User: The target is a SWIM-type domain-containing protein from Candidatus Aenigmatarchaeota archaeon.

Target sequence: MLREINLKYNSRIMEKLSVEIVQKGKLLVELGKVSKDLDTEKRVYFSVEGEEEEHSVIFEKGNKEWKCDCKYNSLHNRLCSHIYACMLKEKLI

Starting nanobody, numbered sequentially along the chain: DVQLVESGGGLVQAGGSLRVSCAASGRLSSFKLNGWFRQAPGKEREFVAAIYSIGGSTYYADSVKGRFTISRDSAKNTVYLQMNSLKPEDTAVYYCAANKKLYRFYLNKEEVYAYWGQGTQVTVSS

Modelled complex:
Amino acid sequence: MLREINLKYNSRIMEKLSVEIVQKGKLLVELGKVSKDLDTEKRVYFSVEGEEEEHSVIFEKGNKEWKCDCKYNSLHNRLCSHIYACMLKEKLI
Amino acid sequence: DVQLVESGGGLVQAGGSLRVSCAASGRLSSFKLNGWFRQAPGKEREFVAAIYSIGGSTYYADSVKGRFTISRDSAKNTVYLQMNSLKPEDTAVYYCAANKKLYRFYLNKEEVYAYWGQGTQVTVSS
């Protein structure tokens, strides 16, 4: 199995969503939609410009957890294109 | 650049009310996040309240919920903190804070606020 990227996931969700998530995440980076706003001792804050609104993404350094305020991640605990874009910009993947 | 200046602090008896104000020297509309923090003597500065510019959603520390109200008045370029049912433990220097970026996590952390006032003293006598 590929590294979990510090997210709890099942492989089926990662497989079915990764194509669209990967493609959307790559596009967000290419278009300059990802900003690393703050890098603190405990966490990193990002802004990701979406189609309708800007999204907040954080990385918790202590437990290596990613969170986004979008409904896909916040309500369903799924890896979203916004988190994926941040991982790409930070060269973690 | 934008400055934040608090006013309205003072001495008040327990059970009383006080409103502190935070005036922005620039446009308040440039801020997407506004907050209040306070620092009692010998303690770390703690979160009190926050308000988003869009939608007007408000957030409060548990210790002040139901007693304090944060609000914005864009016409007056001012953010307010209405403090009711004051207790001696509310005694502190109150700081307004703001950010031009909107973060939806950790609104209670100083790190998400880029702009700060110099503070206004609120003293609640027993």

Model: All structures and effects on binding here are a model's predictions, plausible estimates rather than measurements.

User: The first variant makes Tyr103→Trp and Tyr106→Glu in the binder's CDR3. Tyr103 touches target Asp37, Leu38 and Tyr45, while Tyr106 lies against target Arg43, Tyr45, Ile58 and Glu60. What happens?

Model: Predicted affinity is much lower, and no reliable binding arrangement emerges. Glutamate may be repelled by target Glu60, and tryptophan may be too bulky at 103. The starting sequence remains the working design.

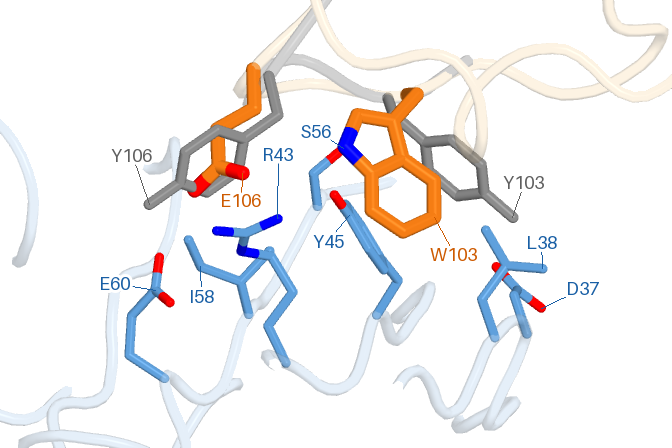
Tyr103→Trp and Tyr106→Glu overlaid on the starting pose near target Asp37, Tyr45 and Glu60, with old side chains gray, new ones orange and target residues blue. The close-ups each come from a single predicted structure, whose polar contacts are dashed; some don't hold up in repeat predictions, and the text doesn't count them.

User: What about Leu102→Val with Tyr106→Trp? Leu102 makes a backbone hydrogen bond to target Ser56, and Tyr106's contacts include a hydrogen bond to target Glu60.

Model: Predicted affinity is essentially unchanged, so neither is kept. Valine preserves the backbone bond. Tryptophan gives up Glu60 but reaches target Ser56 and Lys67, while binder Arg104 loses its bonds to target Ser56 and Asp69. The gains and losses may cancel.

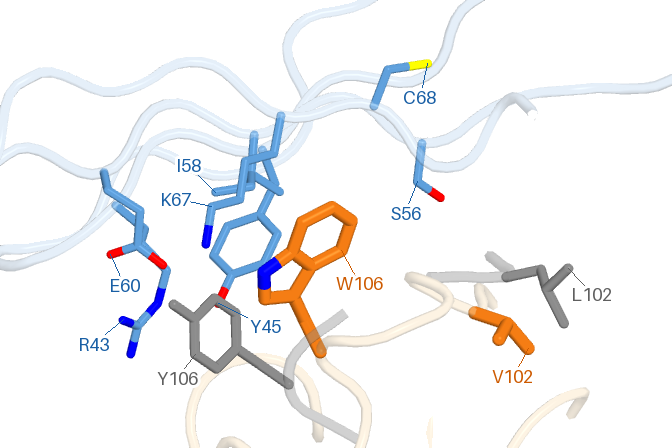
Leu102→Val and Tyr106→Trp with target Tyr45, Ser56, Ile58 and Lys67.

User: Next are Phe31→Tyr in CDR1, which has no steady target contact, and Tyr103→Leu, replacing the residue that hydrogen-bonds to target Asp37.

Model: This pair is expected to enhance affinity and enters the working design. Tyr31 still makes no lasting contact. Leu103 rests on target Tyr45 without the Asp37 bond, and binder Arg104 settles against target Ser56. A smaller side chain may seat the loop better, though Tyr31 could help indirectly.

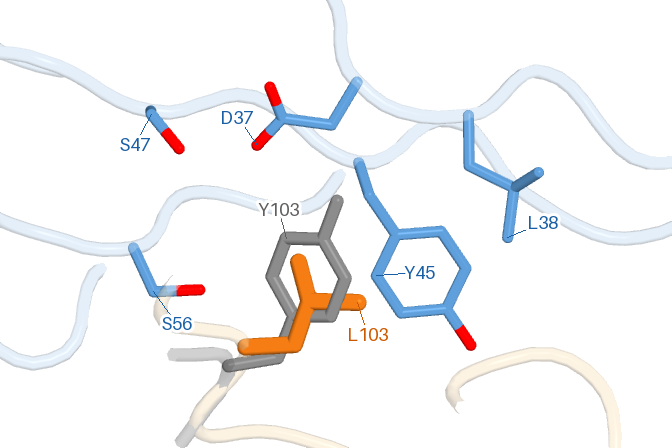
Tyr103→Leu with target Asp37, Leu38 and Tyr45.

User: And Lys101→Arg with Leu102→Ala, both in CDR3? Lys101 forms a salt bridge with target Asp37, and Leu102 now touches target Glu54.

Model: Together they are predicted to improve binding, and both carry forward. Arg101 bridges target Asp37 and Glu54, hydrogen-bonds to Ser35 and touches Ser47. Ala102 bonds to target Ser56 through its backbone, though binder Arg104 loses its salt bridge to Asp69. Arginine's broad charged tip probably suits this acidic patch, but alanine may share the credit.

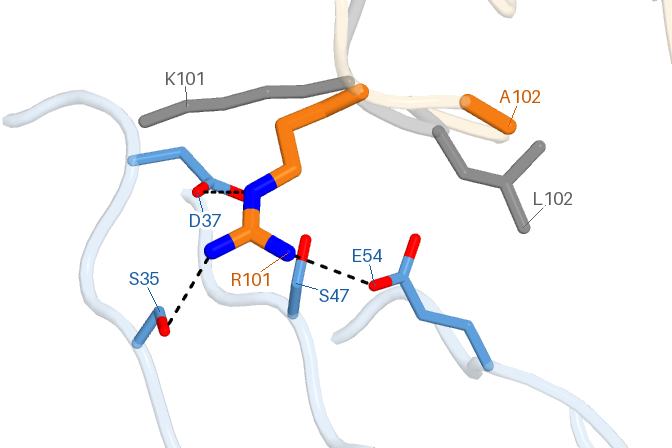
Lys101→Arg and Leu102→Ala with target Ser35, Asp37, Ser47 and Glu54.

User: Suppose we make Arg101→Glu and Leu103→Phe. Arg101 pairs with target Asp37 and Glu54, and Leu103 now leans on Asp37.

Model: That is a predicted loss. Phe103 covers target Asp37, Leu38 and Tyr45, but Glu101 puts a negative charge beside Glu54, and binder Ala102 loses its Ser56 bond. Replacing attraction with repulsion likely contributes.

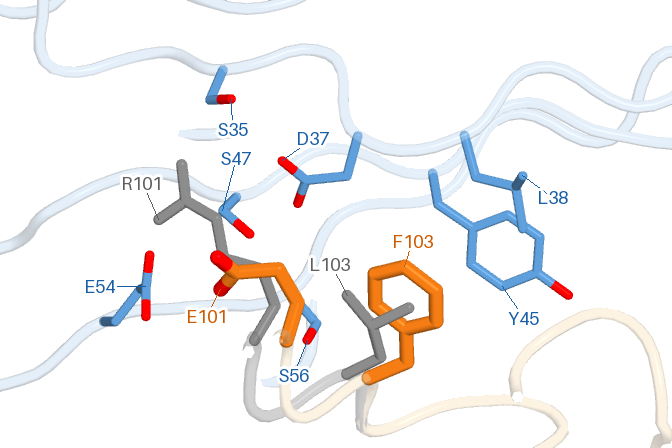
Arg101→Glu and Leu103→Phe with target Asp37, Tyr45 and Glu54.

User: How do Arg101→Lys and Leu103→Tyr fare, restoring the starting residues at those same sites around target Asp37?

Model: They are expected to reduce affinity sharply. Tyr103 regains its Asp37 hydrogen bond, but Lys101 reaches only Asp37, and binder Ala102's bond to target Ser56 disappears. Positive charge alone seems insufficient for this arrangement of the loop.

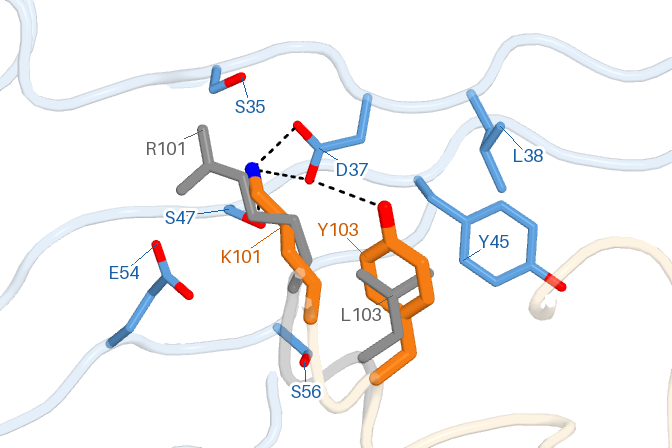
Arg101→Lys and Leu103→Tyr with target Asp37, Tyr45 and Glu54.

User: Consider Arg101→Phe with Arg104→Gly. The first arginine bridges the target's acids, and the second touches target Asp69 and bonds to Ser56 through its backbone.

Model: The predicted loss is large, with no dependable placement of the binder. Phenylalanine cannot form salt bridges, and glycine may leave CDR3 too flexible.

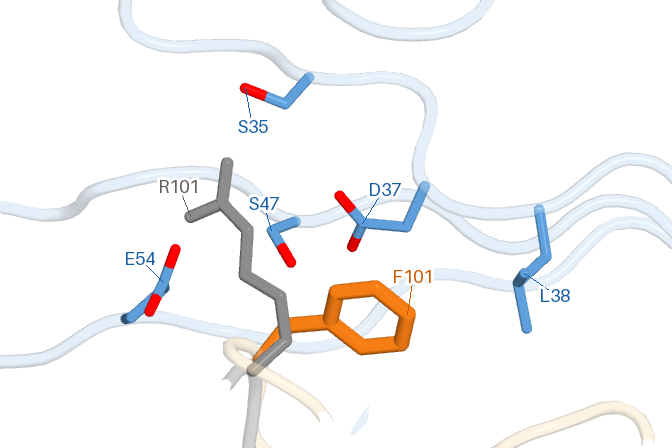
Arg101→Phe with target Ser35, Asp37 and Glu54.

User: What of Arg101→Leu, again beside target Asp37 and Glu54, with Phe105→Gln? Phe105 lies across target Ser56, Ile58, Lys67, Cys68 and Asp69.

Model: These are predicted to destabilize the complex severely, leaving its geometry uncertain. Losing both a charged anchor and a broad aromatic surface is the likely cause.

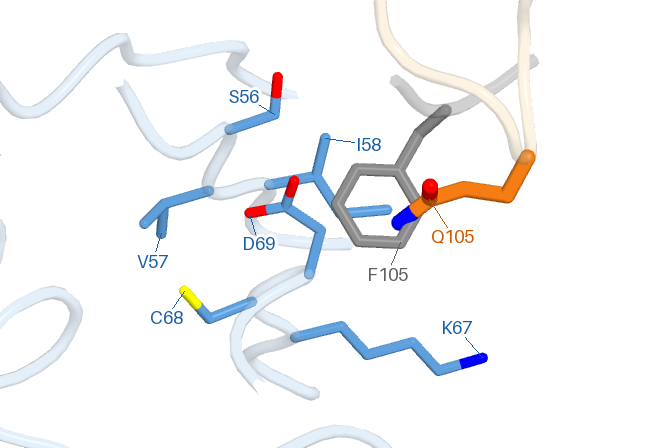
Phe105→Gln overlaid on the working design's pose near target Ile58, Lys67 and Cys68.

User: Now Leu103→Arg, next to target Asp37, and Glu111→Gln. Glu111, in CDR3, forms a salt bridge with target Arg43 and a hydrogen bond with Tyr45.

Model: Predicted affinity is far lower. Arg103 touches target Leu38 without pairing with Asp37, and Gln111 shifts to target Thr40. Binder Tyr106 also loses contact with Tyr45. A neutral amide probably cannot replace the acid beside Arg43, though Arg103 may hurt too.

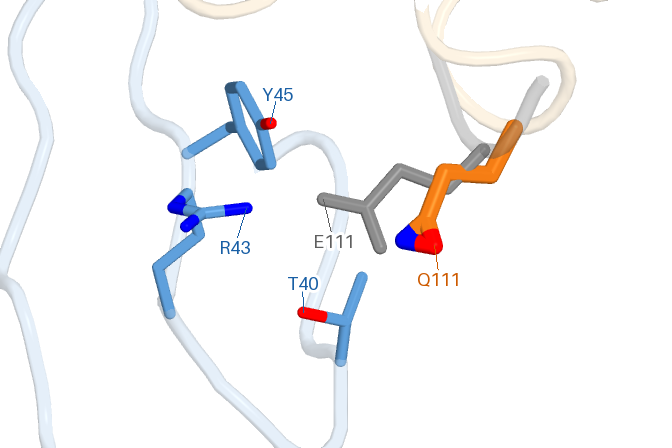
Glu111→Gln with target Thr40, Arg43 and Tyr45.

User: What do Arg104→Lys and Tyr106→Trp do? Arg104 touches target Ser56 and Asp69, and Tyr106 hydrogen-bonds to target Glu60.

Model: They are predicted to impair binding greatly, and the binder finds no convincing position. Trp106 was tolerated earlier alongside Val102, so lysine or the since-altered loop may be responsible. There are no reliable contacts to settle it.

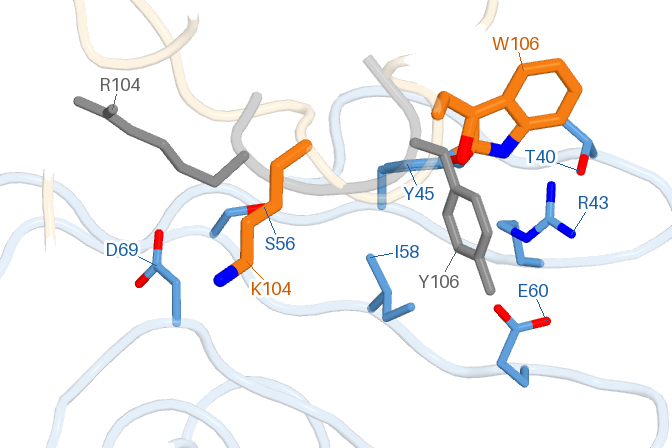
Arg104→Lys and Tyr106→Trp with target Ser56, Glu60 and Asp69.

User: Take Tyr52→Asn in CDR2, which has no steady target contact, with Leu103→Phe beside target Asp37.

Model: The pair is expected to reduce affinity. Asn52 remains uninvolved and Phe103 adds contact with target Tyr45. Binder Arg104 regains its Asp69 salt bridge, but Arg101 and Ala102 lose their bonds to target Ser35 and Ser56. A ring at 103 may displace its neighbors.

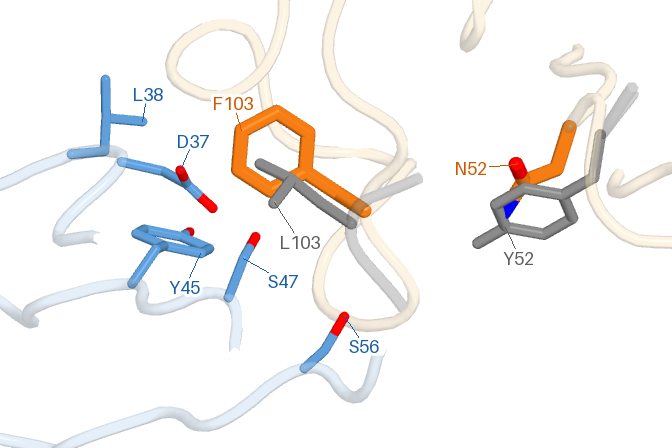
Tyr52→Asn and Leu103→Phe with target Asp37, Tyr45 and Ser56.

User: How about Arg104→Tyr and Phe105→Leu? Both old residues touch target Ser56 and Asp69, and Phe105 also covers Ile58, Lys67 and Cys68.

Model: A large predicted loss follows, with no well-defined complex. Leucine may be too small to replace the flat ring, although the effect of Tyr104 cannot be separated here.

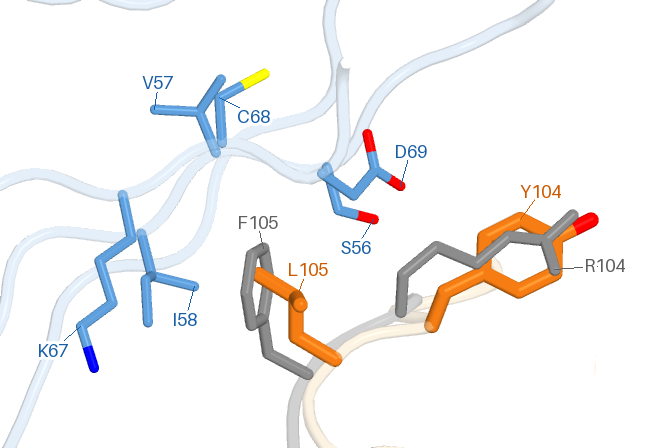
Arg104→Tyr and Phe105→Leu with target Ser56, Ile58, Lys67 and Asp69.

User: And Phe105→Pro, on that same patch around target Ile58, with Lys109→Ile? Lys109, in CDR3, only grazes target Arg43.

Model: Predicted affinity is again much lower, and the binder's placement is unresolved. Proline removes the aromatic ring and constrains the backbone, which plausibly matters more than changing a peripheral lysine.

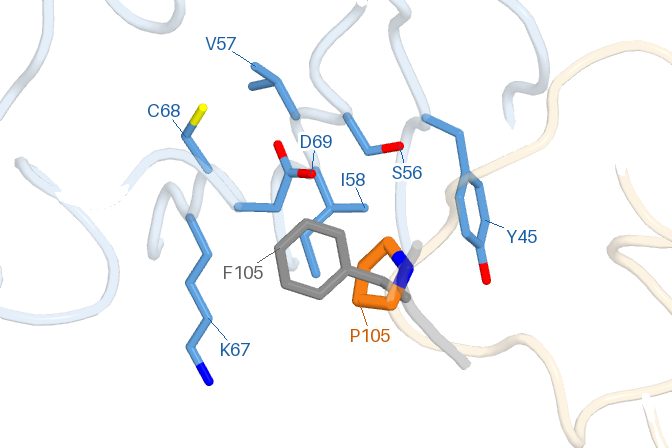
Phe105→Pro overlaid on the working design's pose near target Ser56, Ile58 and Cys68.

User: Next come Tyr106→Phe and Glu111→Ala. Both old residues contact target Arg43 and Tyr45, and Tyr106 also bonds to Glu60.

Model: This variant is predicted to impair binding substantially. Phe106 still touches target Arg43, Ile58 and Glu60 but lacks the hydroxyl for a hydrogen bond, and Ala111 just brushes Leu38. Binder Leu103 and Phe105 pick up contacts with Tyr45, apparently too little to offset the lost polar bonds.

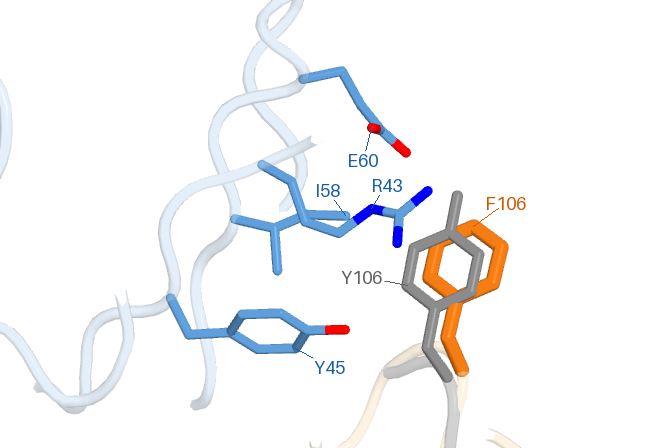
Tyr106→Phe with target Arg43, Tyr45, Ile58 and Glu60.

User: What about Tyr52→Arg with Arg104→Tyr? Tyr52 has no steady contact, while Arg104 sits against target Ser56 and Asp69.

Model: Predicted affinity is higher, and both join the working design. Arg52 forms a salt bridge with target Asp69, while Tyr104 keeps the backbone bond and packing at Ser56. Binder Lys32 and Ile54 reach target Glu54 and Glu53, respectively, and Ala102 adds a backbone bond to Glu54, though Arg101 loses Ser35. CDR2 seems to take over pairing with Asp69. Tyr104's presence here also points to Leu105 as the likelier cause of their earlier joint loss.

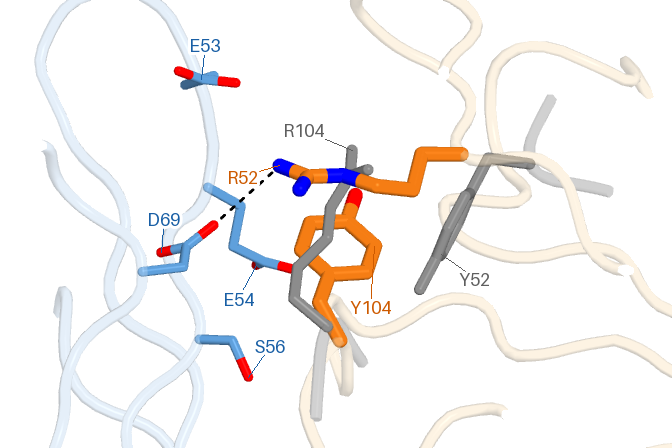
Tyr52→Arg and Arg104→Tyr with target Glu53, Glu54, Ser56 and Asp69.

User: Then there are Lys100→Tyr and Glu111→Trp in CDR3. Lys100 skims target Glu54, and Glu111 engages target Leu38, Arg43 and Tyr45.

Model: They are predicted to destabilize the complex greatly, with no trustworthy binding mode. Tryptophan removes Arg43's charge partner and may crowd the site, while Tyr100 removes a positive charge near Glu54.

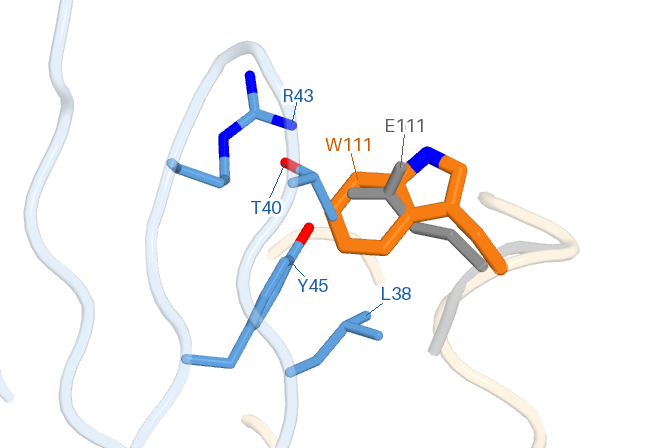
Glu111→Trp overlaid on the working design's pose near target Leu38, Arg43 and Tyr45.

User: How do Tyr104→Phe and Glu111→Asn compare? Tyr104 rests on target Ser56, and Glu111 bonds to target Arg43 and Tyr45.

Model: They give a predicted loss, so the working design stands. Phe104 keeps the Ser56 backbone bond and touches target Asp69, but Asn111 only grazes target Leu38 and Thr40. Binder Lys32 gains a salt bridge to target Glu54, yet the shorter, neutral residue at 111 probably costs more.

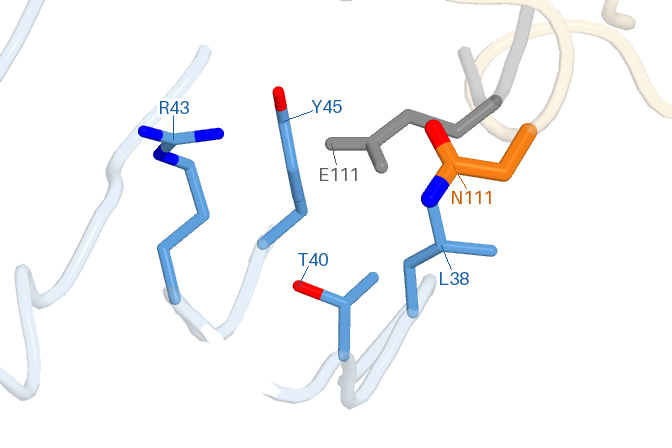
Glu111→Asn with target Leu38, Thr40, Arg43 and Tyr45.

User: Which design is best overall, and what does this target want from a binder?

Model: The best carries Phe31→Tyr, Tyr52→Arg, Lys101→Arg, Leu102→Ala, Tyr103→Leu and Arg104→Tyr. Its predicted affinity is far higher than the start's, with moderate confidence in the modelled interface.

Final sequence: DVQLVESGGGLVQAGGSLRVSCAASGRLSSYKLNGWFRQAPGKEREFVAAIRSIGGSTYYADSVKGRFTISRDSAKNTVYLQMNSLKPEDTAVYYCAANKRALYFYLNKEEVYAYWGQGTQVTVSS

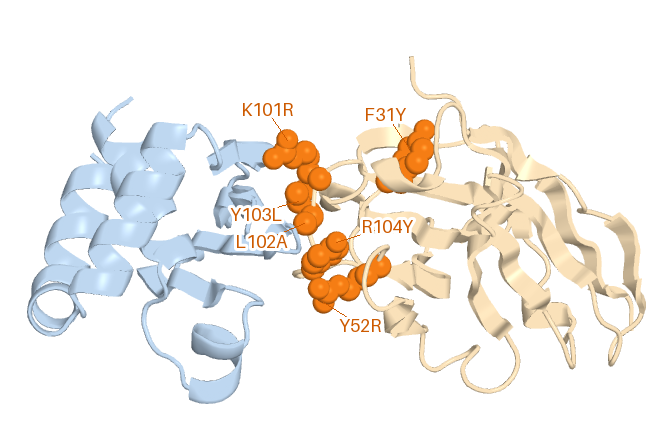
The whole final complex, with the target pale blue, the binder pale orange and side chains that differ from the start as orange spheres.

The predictions favor a CDR3 that lies along the target's strands, with backbone bonds from binder positions 102 and 104 to target Ser56. Around it they favor matched charges: binder Arg101 between target Asp37 and Glu54, binder Arg52 beside target Asp69, and binder Glu111 against target Arg43 and Tyr45. They also favor binder Phe105 over target Ile58, Lys67 and Cys68, and a tyrosine at 106 that can bond to target Glu60. Compact Ala102 and Leu103 appear to suit the loop, and 104 accepts tyrosine alongside Arg52.

Because mutations come in pairs, individual roles remain inferences. Still, the predictions argue against replacing Arg101, removing the ring at 105, neutralizing Glu111, putting bulky residues at 103, or placing acids beside target Glu54 or Glu60.